Designing a minibinder against Runt-2

The target is the transcriptional regulatory protein Runt-2 from Dugesiidae flatworms, or possibly one domain of it. Its site pairs a leucine-rich helix with an exposed strand and nearby loops.

Target sequence: MASELLQAEFTLKRILKNTDSTFVIPGNPDLLCTQLPSHWRINKALVKTFKVFSLLPVADGTQVILSAGNNENICAELRGNQSQMKNQTAIFQDLRFLGKSGRGKRFNITITMESYPPQVSVYANAIKVTVDGPREPRTNNGISWQQCSILIEHIVRKFAEIQQAYSPVSL

Starting binder, 77 residues: GSEKRFLRIYRLLKYFKSPQPIKLKMSSEGVIRLEMSKSSFDEFKRVVKENGKDPSELLKNARVYTEGDNVVIELRD

In silico complex, binder last:
């Protein structure tokens, strides 16, 4: 089969076998990325390093550039928004958002890979950026909102599986 | 035919044309999960049909269900 299919299969296998990560397919299915937090503080380094993956074969050294914007802040200032592909992966070690996204608004993140031809992908409504950042959940005697959310998600998933047996989604 | 799940996923990705992001992950049991909005799934079905394919055949042996406002496609080898 074409080497392009073999590379895509190998890359998908590698990224999906990484531990317990959720990946995002933005507008271009050949460029995947890790999930950004839904809300973040201005000028703060991300906890999880942002990574971009190319399913198309791309030469090591190929530039990858991130830009952020929306209708209220068309060209937001970023730090650490340039990287290069190595083994189909571009790592943004110190990505920070230096501008606010605006009240009730999120940034779209444009991912530009400067291959031939160039590839562009848009991670729509990816991240809200504010001066104060997200509020931490309050801890009440040993059970966090994170723990409650995990349990609730499990229960909802189990119920959806039962409902699937009686009323499957139409194809 | 016999089709490996990673190659199957790559082929399915070509039909996703919605501007809304789609989430992808694999569980510890090896189940590959795609999560998308209802409109993204409707767009996927439309694109599959426009390419002369049947969404039911493309998704055979996959679990397809709703979870909240989202559609989930699960693939198991």
């Amino acid at each position: 089969m074409a080497s392009e299919l073999l590379q895509a299969e190998f890359t998908l296998k590698r990224i999906l076998k990484n531990t317990d990560s959720t990946f995002v397919i933005p507008g271009n299915p050949d460029l995947l990325c890790t999930q950004l937090p839904s809300h973040w503080r201005i000028n703060k380094a991300l906890v999880k390093t942002f990574k971009v993956f190319s399913l198309l074969p791309v030469a090591d050294g190929t530039q990858v550039i991130l830009s952020a914007g929306n209708n209220e802040n068309i060209c937001a200032e970023l730090r650490g928004n340039q990287s290069q592909m190595k083994n189909q992966t571009a790592i943004f070690q110190d990505l920070r958002f230096l501008g606010k996204s605006g009240r009730g608004k999120r940034f779209n993140i444009t991912i530009t890979m400067e291959s031939y031809p160039p590839q562009v992908s848009v991670y729509a409504n990816a991240i809200k950026v504010t001066v104060d950042g997200p509020r931490e959940p309050r801890t009440n005697n040993g059970i966090s909102w994170q723990q409650c959310s995990i349990l609730i998600e499990h229960i909802v998933r189990k119920f959806a599986e039962i409902q699937q047996a009686y009323s499957p989604v139409s194809l | 035919g016999s089709e490996k799940r990673f190659l199957r996923i790559y082929r399915l990705l070509k039909y996703f044309k919605s501007p809304q992001p789609i989430k992808l992950k694999m569980s510890s049991e090896g189940v590959i999960r795609l999560e998308m909005s209802k409109s993204s799934f409707d767009e996927f079905k439309r694109v599959v049909k426009e390419n002369g394919k049947d969404p039911s055949e493309l998704l055979k042996n996959a679990r397809v269900y709703t979870e909240g406002d989202n559609v989930v496609i699960e693939l198991r080898d």

All structures and outcomes here are computed, and none is confirmed by experiment. Each round alters the reference, the best binder so far. Substituted residues belong to the binder, and the residues they touch belong to the target.

Round 1. What happens with phenylalanine in place of Met26, which packs on target Leu16 and Lys17, and tyrosine in place of Val64, which touches target Val169?

Result: The pair is predicted to be very damaging. Phe26 meets target Leu12 and Leu16, and Tyr64 adds target Leu171, but binder Tyr10 loses its hydrogen bond to target Asp30. The larger rings may disturb the fit.

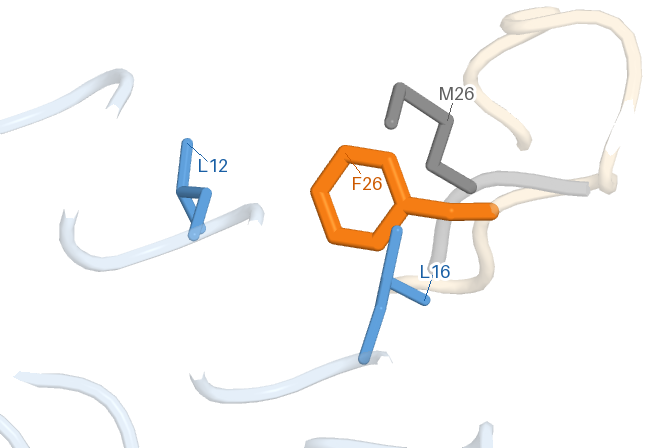
Phenylalanine (orange) in place of Met26 (gray, old binder overlaid on the new pose), with target Leu12 and Leu16 (blue). The close-ups each come from a single predicted structure, whose polar contacts are dashed; the text goes by what most predictions agree on, which may be fewer bonds.

Round 2. Leu24, in the binder's first strand, packs on target Leu16 and Ile25. How does phenylalanine fare there, with histidine in place of Val64, and tryptophan and leucine in place of the non-contacting Arg33 and Glu67?

Result: The variant ranks far lower. Phe24 reaches more hydrophobic residues, yet His64 loses contact, and binder Tyr10 and Lys14 both release target Asp30. Extra packing may not repay those polar losses.

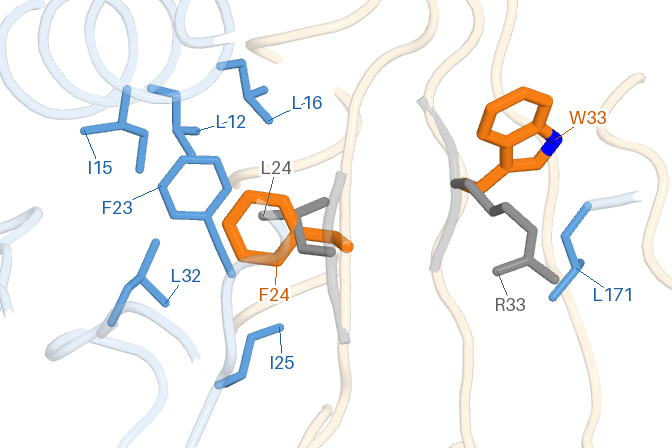
Phenylalanine at 24 and tryptophan at 33, with target Leu16, Phe23, Ile25 and Leu32.

Round 3. Lys23 packs on target Thr22, while Phe16 and Lys25 only graze the target. What follows from arginine, tyrosine and histidine in their respective places, plus leucine in place of Val64?

Result: This is a poorer predicted binder. Arg23 keeps its contact, His25 hydrogen-bonds to the target Ser21 backbone, Leu64 shifts to target Leu171, and Tyr16 touches nothing steadily. No clear cause emerges.

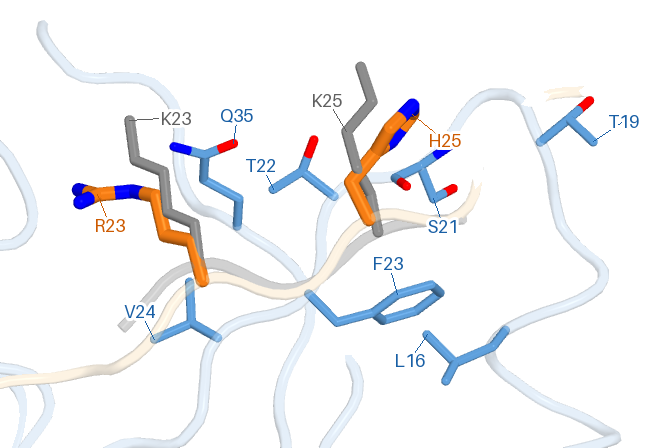
Arginine at 23 and histidine at 25, with target Ser21 and Thr22.

Round 4. Ser18 and Ile32 brush target Gly27 and Leu16, respectively. What about asparagine in place of Ser18 and leucine in place of Ile32?

Result: They are expected to reduce affinity. Asn18 stays peripheral and Leu32 packs on target Leu16, which leaves the decline unexplained.

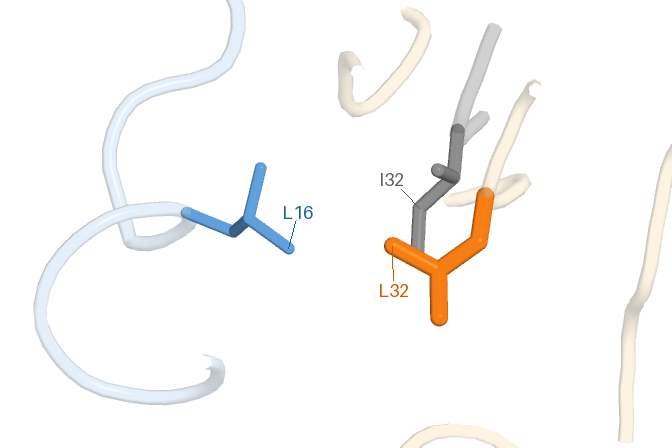
Leucine in place of Ile32, with target Leu16.

Round 5. How does leucine in place of Ile32 combine with threonine in place of Ser56, a neighbor of target Leu171?

Result: The design is inferior by the score. Leu32 again meets target Leu16, while Thr56 loses contact. Both Leu32 variants decline, so beta-branched isoleucine may suit this strand better.

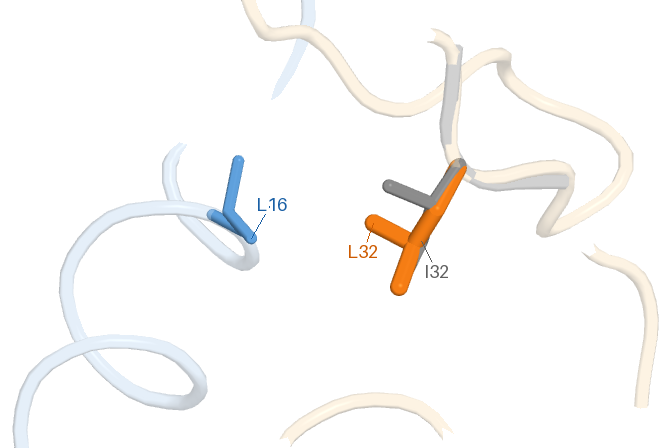
Leucine at 32 beside target Leu16, with the old binder overlaid on the new pose.

Round 6. In the first helix, Tyr10 packs on target Leu5, Ala8, Leu12 and Leu55, and Leu13 on target Ile25. What comes of alanine in place of Tyr10, tyrosine in place of Leu13, lysine in place of Leu24 and phenylalanine in place of Met26?

Result: The set ranks far lower, and the complex cannot be placed reliably. Removing a ring and putting charge into a hydrophobic patch are both plausible causes.

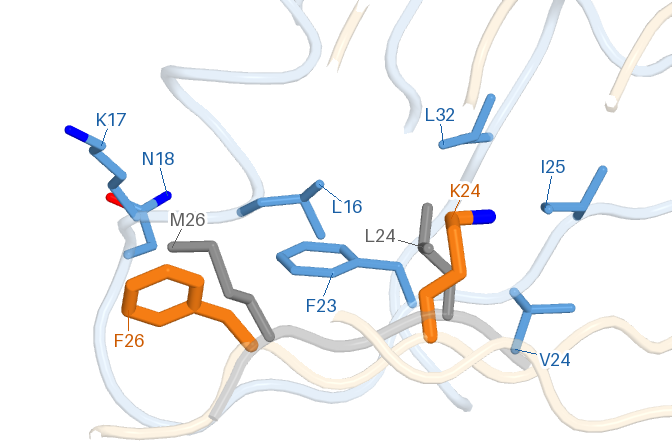
Lysine at 24 and phenylalanine at 26, overlaid on the earlier pose, with target Leu16, Phe23 and Ile25.

Round 7. Ile9 skims target Leu12, and Ile22 pairs its backbone with target Ile25. What is the effect of lysine in place of Ile9, leucine in place of Ile22, glutamine in place of Met26 and isoleucine in place of Val64?

Result: Predicted affinity falls sharply, with no dependable binding geometry. Lys9 may bring charge too near the target's leucine, or Leu22 may support the strand less well.

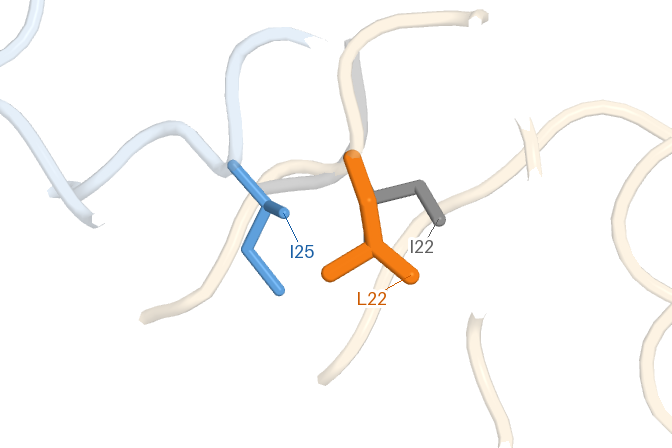
Leucine in place of Ile22, with target Ile25.

Round 8. What does proline do in place of Tyr10, the partner of target Asp30, alongside asparagine in place of the lightly engaged Lys25?

Result: This is a much poorer predicted binder. Pro10 reaches only target Ala8 and Glu9, Asn25 stays marginal, and binder Phe6 loses most of its packing. Proline lacks tyrosine's hydroxyl and probably distorts the helix.

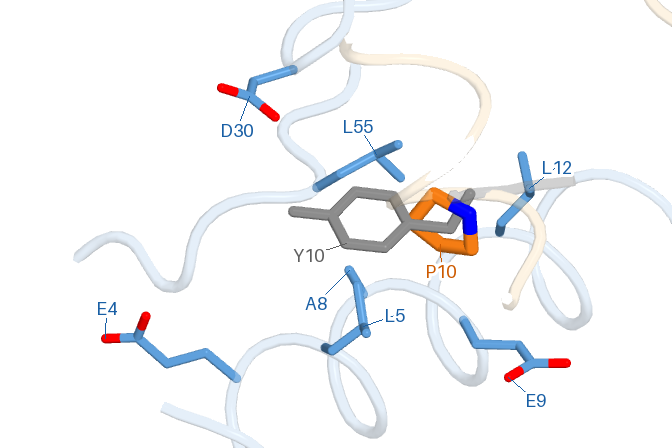
Proline in place of Tyr10, with target Ala8, Glu9 and Asp30.

Round 9. Ser56, Val64 and, faintly, Tyr65 touch the target's tail, while Arg63 makes no contact. What if phenylalanine, isoleucine, glutamine and glycine take their respective places?

Result: All four together are predicted to be tolerated. None touches the target steadily, suggesting that the tail contributes little.

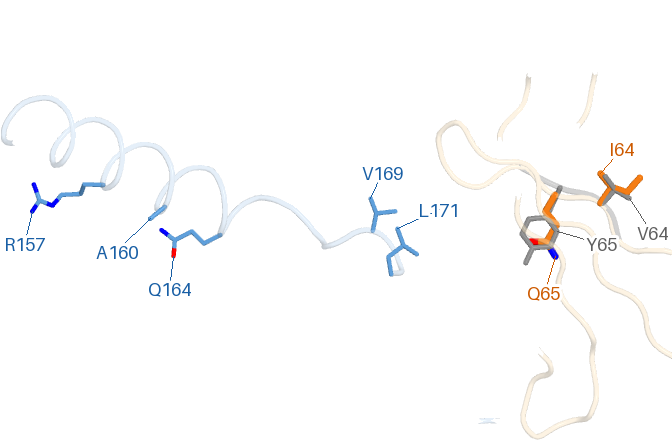
Glutamine at 65 and isoleucine at 64, with target Val169 and Leu171.

Round 10. Lys23, Met26 and Ser56 pack on target Thr22, Leu16 and Leu171, respectively. How do isoleucine, glutamine and aspartate fare in their places, with lysine in place of Arg63?

Result: The rank is essentially unchanged. Ile23 and Gln26 touch lightly, and Asp56 and Lys63 make no steady contact. Binder Ile9 gains packing on target Leu12, perhaps offsetting the loss of binder Tyr10's hydrogen bond.

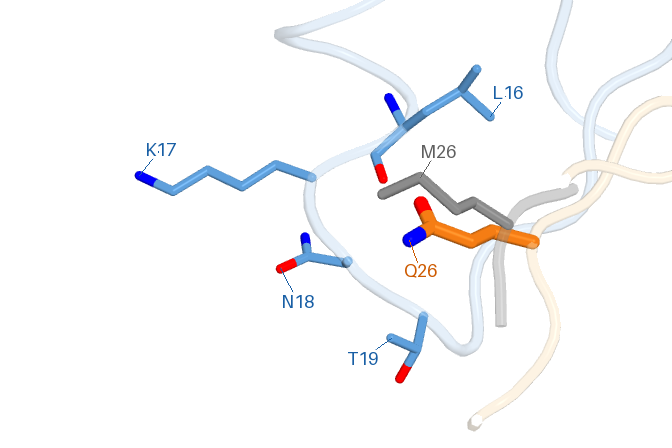
Glutamine in place of Met26, with target Leu16 through Thr19.

Round 11. Phe6 lies against target Glu9, Leu12, Lys13 and Leu16. What follows from tyrosine there, with glutamate in place of the hydrophobic contact Leu24, asparagine in place of Lys25 and alanine in place of Val64?

Result: The variant is far inferior by the score. Tyr6 keeps those neighbors, but Glu24 forms a salt bridge with target Lys17, the binder shifts, and the backbone pairing with target Phe23 and Ile25 breaks. Charge at 24 probably unseats the strand.

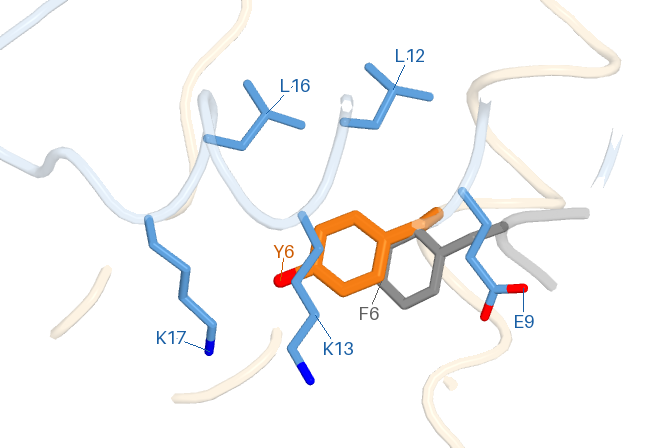
Tyrosine in place of Phe6, with target Glu9, Leu12, Lys13 and Leu16.

Round 12. Leu13 packs on target Ile25, which Pro21 grazes. What about glutamine in place of Leu13 and glutamate in place of Pro21, with lysine and aspartate in place of the non-contacting Arg33 and Glu67?

Result: The set is predicted to be severely damaging, and no reliable complex emerges. Polar groups may be poorly accommodated beside the target's isoleucine.

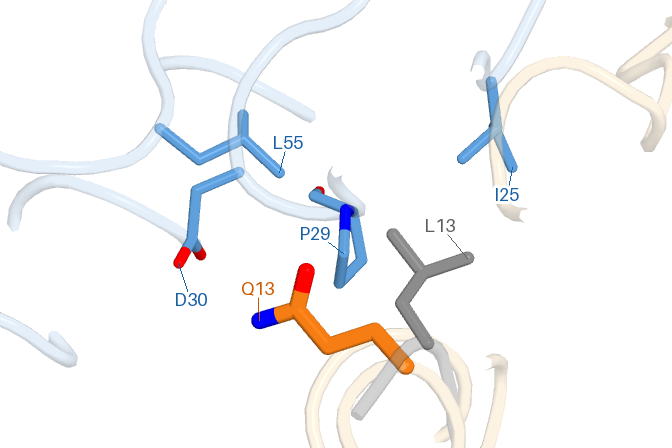
Glutamine at 13, overlaid on the earlier pose, with target Ile25, Pro29 and Leu55.

Round 13. What happens with arginine in place of Lys4, which just reaches target Glu9, and histidine in place of Phe6, which rests on the target helix?

Result: The pair is expected to enhance affinity, and both substitutions enter the reference. Arg4 forms a salt bridge with target Glu9, while His6 keeps target Glu9, Leu12 and Lys13 but leaves Leu16. The charge pairing may help, though neither substitution is tested alone.

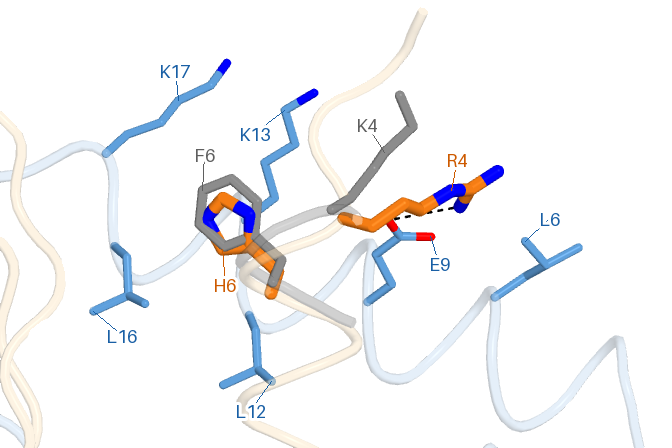
Histidine at 6 and arginine at 4, with target Glu9, Leu12 and Lys13.

Round 14. Leu13, Ile22 and Leu24 pack on target Ile25, and Met26 now lies on target Leu16 and Thr19. How do methionine, valine, isoleucine and glutamine fare in their respective places?

Result: The set is predicted to be advantageous, and all four carry forward. Met13 adds target Pro29 and Leu55, Ile24 adds packing on target Phe23, Val22 keeps the backbone pairing, and Gln26 retains target Leu16. Closer hydrophobic fit may outweigh the lost salt bridge between binder Lys14 and target Asp30.

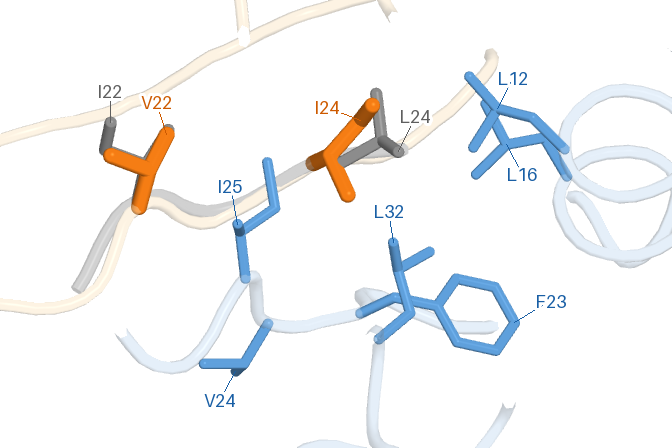
Isoleucine at 24 and valine at 22, with target Leu16, Phe23 and Ile25.

Round 15. Val22 and Ile24 hold the target strand, while Glu3 and Lys14 brush target Glu9 and Pro29. What comes of tryptophan, leucine, aspartate and arginine in their respective places?

Result: The variant ranks about level, so the reference stands. Trp22 preserves the pairing, and binder Arg14 and Lys25 form salt bridges with target Asp30 and Asp20. These gains may balance Leu24's reduced packing.

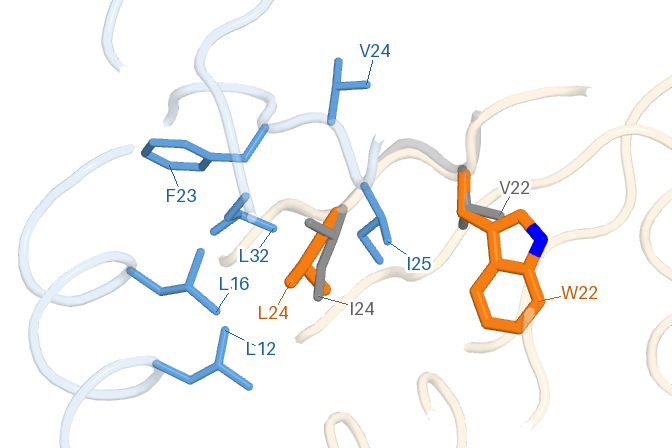
Leucine at 24 and tryptophan at 22, with target Leu16, Phe23 and Ile25.

Round 16. What is the effect of lysine in place of Tyr10, which hydrogen-bonds to target Asp30, and phenylalanine in place of Gln26, which rests on target Leu16?

Result: Affinity is expected to drop steeply, and the binder's position is uncertain. Lysine could pair with aspartate but probably cannot replace the ring's packing. Phe26 also appears only in much poorer variants, so either may be responsible.

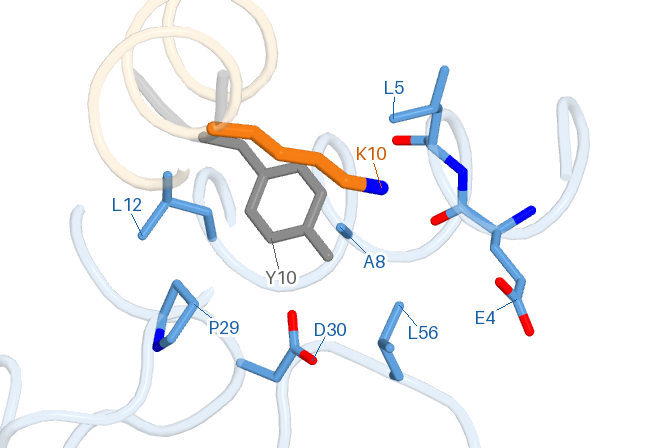
Lysine at 10, overlaid on the earlier pose, with target Leu5, Ala8 and Asp30.

Round 17. Met13 and Phe16 pack on target Ile25, while Gln26 and, lightly, Ile32 meet target Leu16. What if arginine, serine, alanine and glutamate take their respective places?

Result: The design ranks far lower, without a trustworthy pose. Smaller or charged side chains probably strip the hydrophobic cover from both target residues.

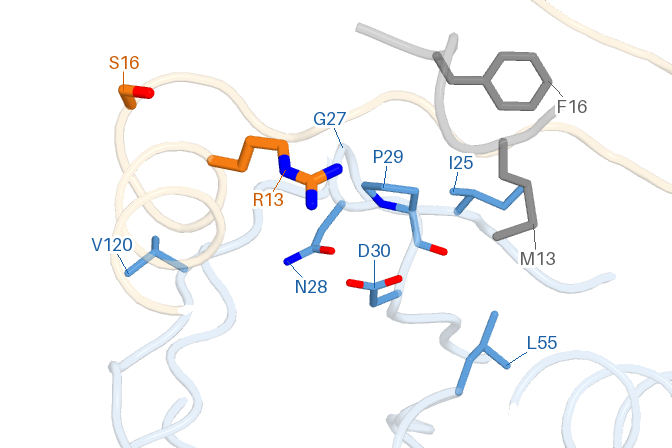
Arginine at 13 and serine at 16, overlaid on the earlier pose, with target Ile25, Pro29 and Leu55.

Round 18. Neither Lys17 nor Asp42 steadily touches the target. What about arginine and glutamate in their respective places?

Result: The pair is predicted to be neutral and is not kept. Both retain their charge and stay off the interface, and binder Lys14 regains target Asp30 without evident benefit.

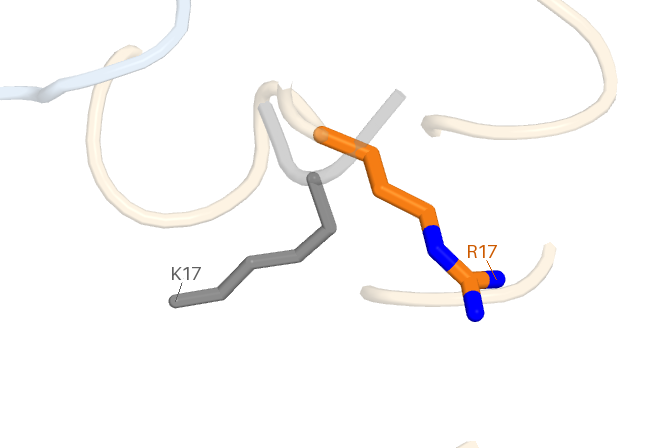
Arginine in place of Lys17, with no target residue close enough to draw.

The best design comes from round 14 and carries Arg4, His6, Met13, Val22, Ile24 and Gln26. It ranks far above the start, with a confidently predicted interface.

Final binder: GSERRHLRIYRLMKYFKSPQPVKIKQSSEGVIRLEMSKSSFDEFKRVVKENGKDPSELLKNARVYTEGDNVVIELRD

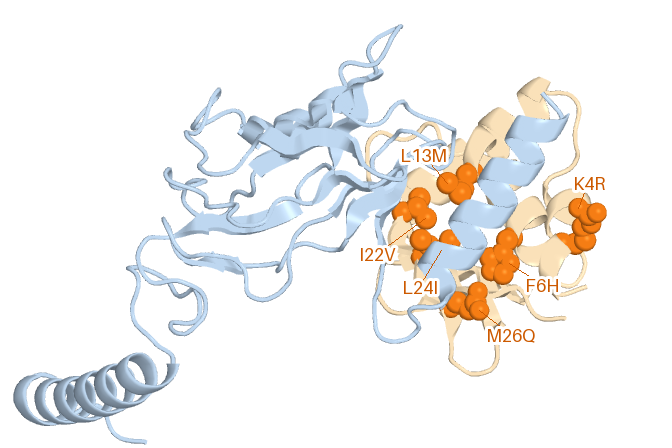
The final complex, with the target pale blue, the binder pale orange and the substituted side chains as orange spheres.

The predictions favor a binder whose first helix and first strand carry the interface. On the helix, they favor arginine at 4 facing target Glu9, histidine at 6 against target Leu12 and Lys13, tyrosine at 10 linking hydrophobic packing to target Asp30, and a flexible nonpolar chain at 13 spanning target Ile25, Pro29 and Leu55. On the strand, hydrophobic residues at 22 and 24, here valine and isoleucine, pair their backbones with target Ile25 and Phe23, while position 26 accepts methionine or glutamine. Contacts with the target's tail appear dispensable, and extra salt bridges bring no assured gain.

The predictions argue against replacing Tyr10, placing polar side chains at 13, putting charge or phenylalanine at 24, and using phenylalanine at 26 or leucine at 32. Each of these cautions is inferred from substitutions made in combination.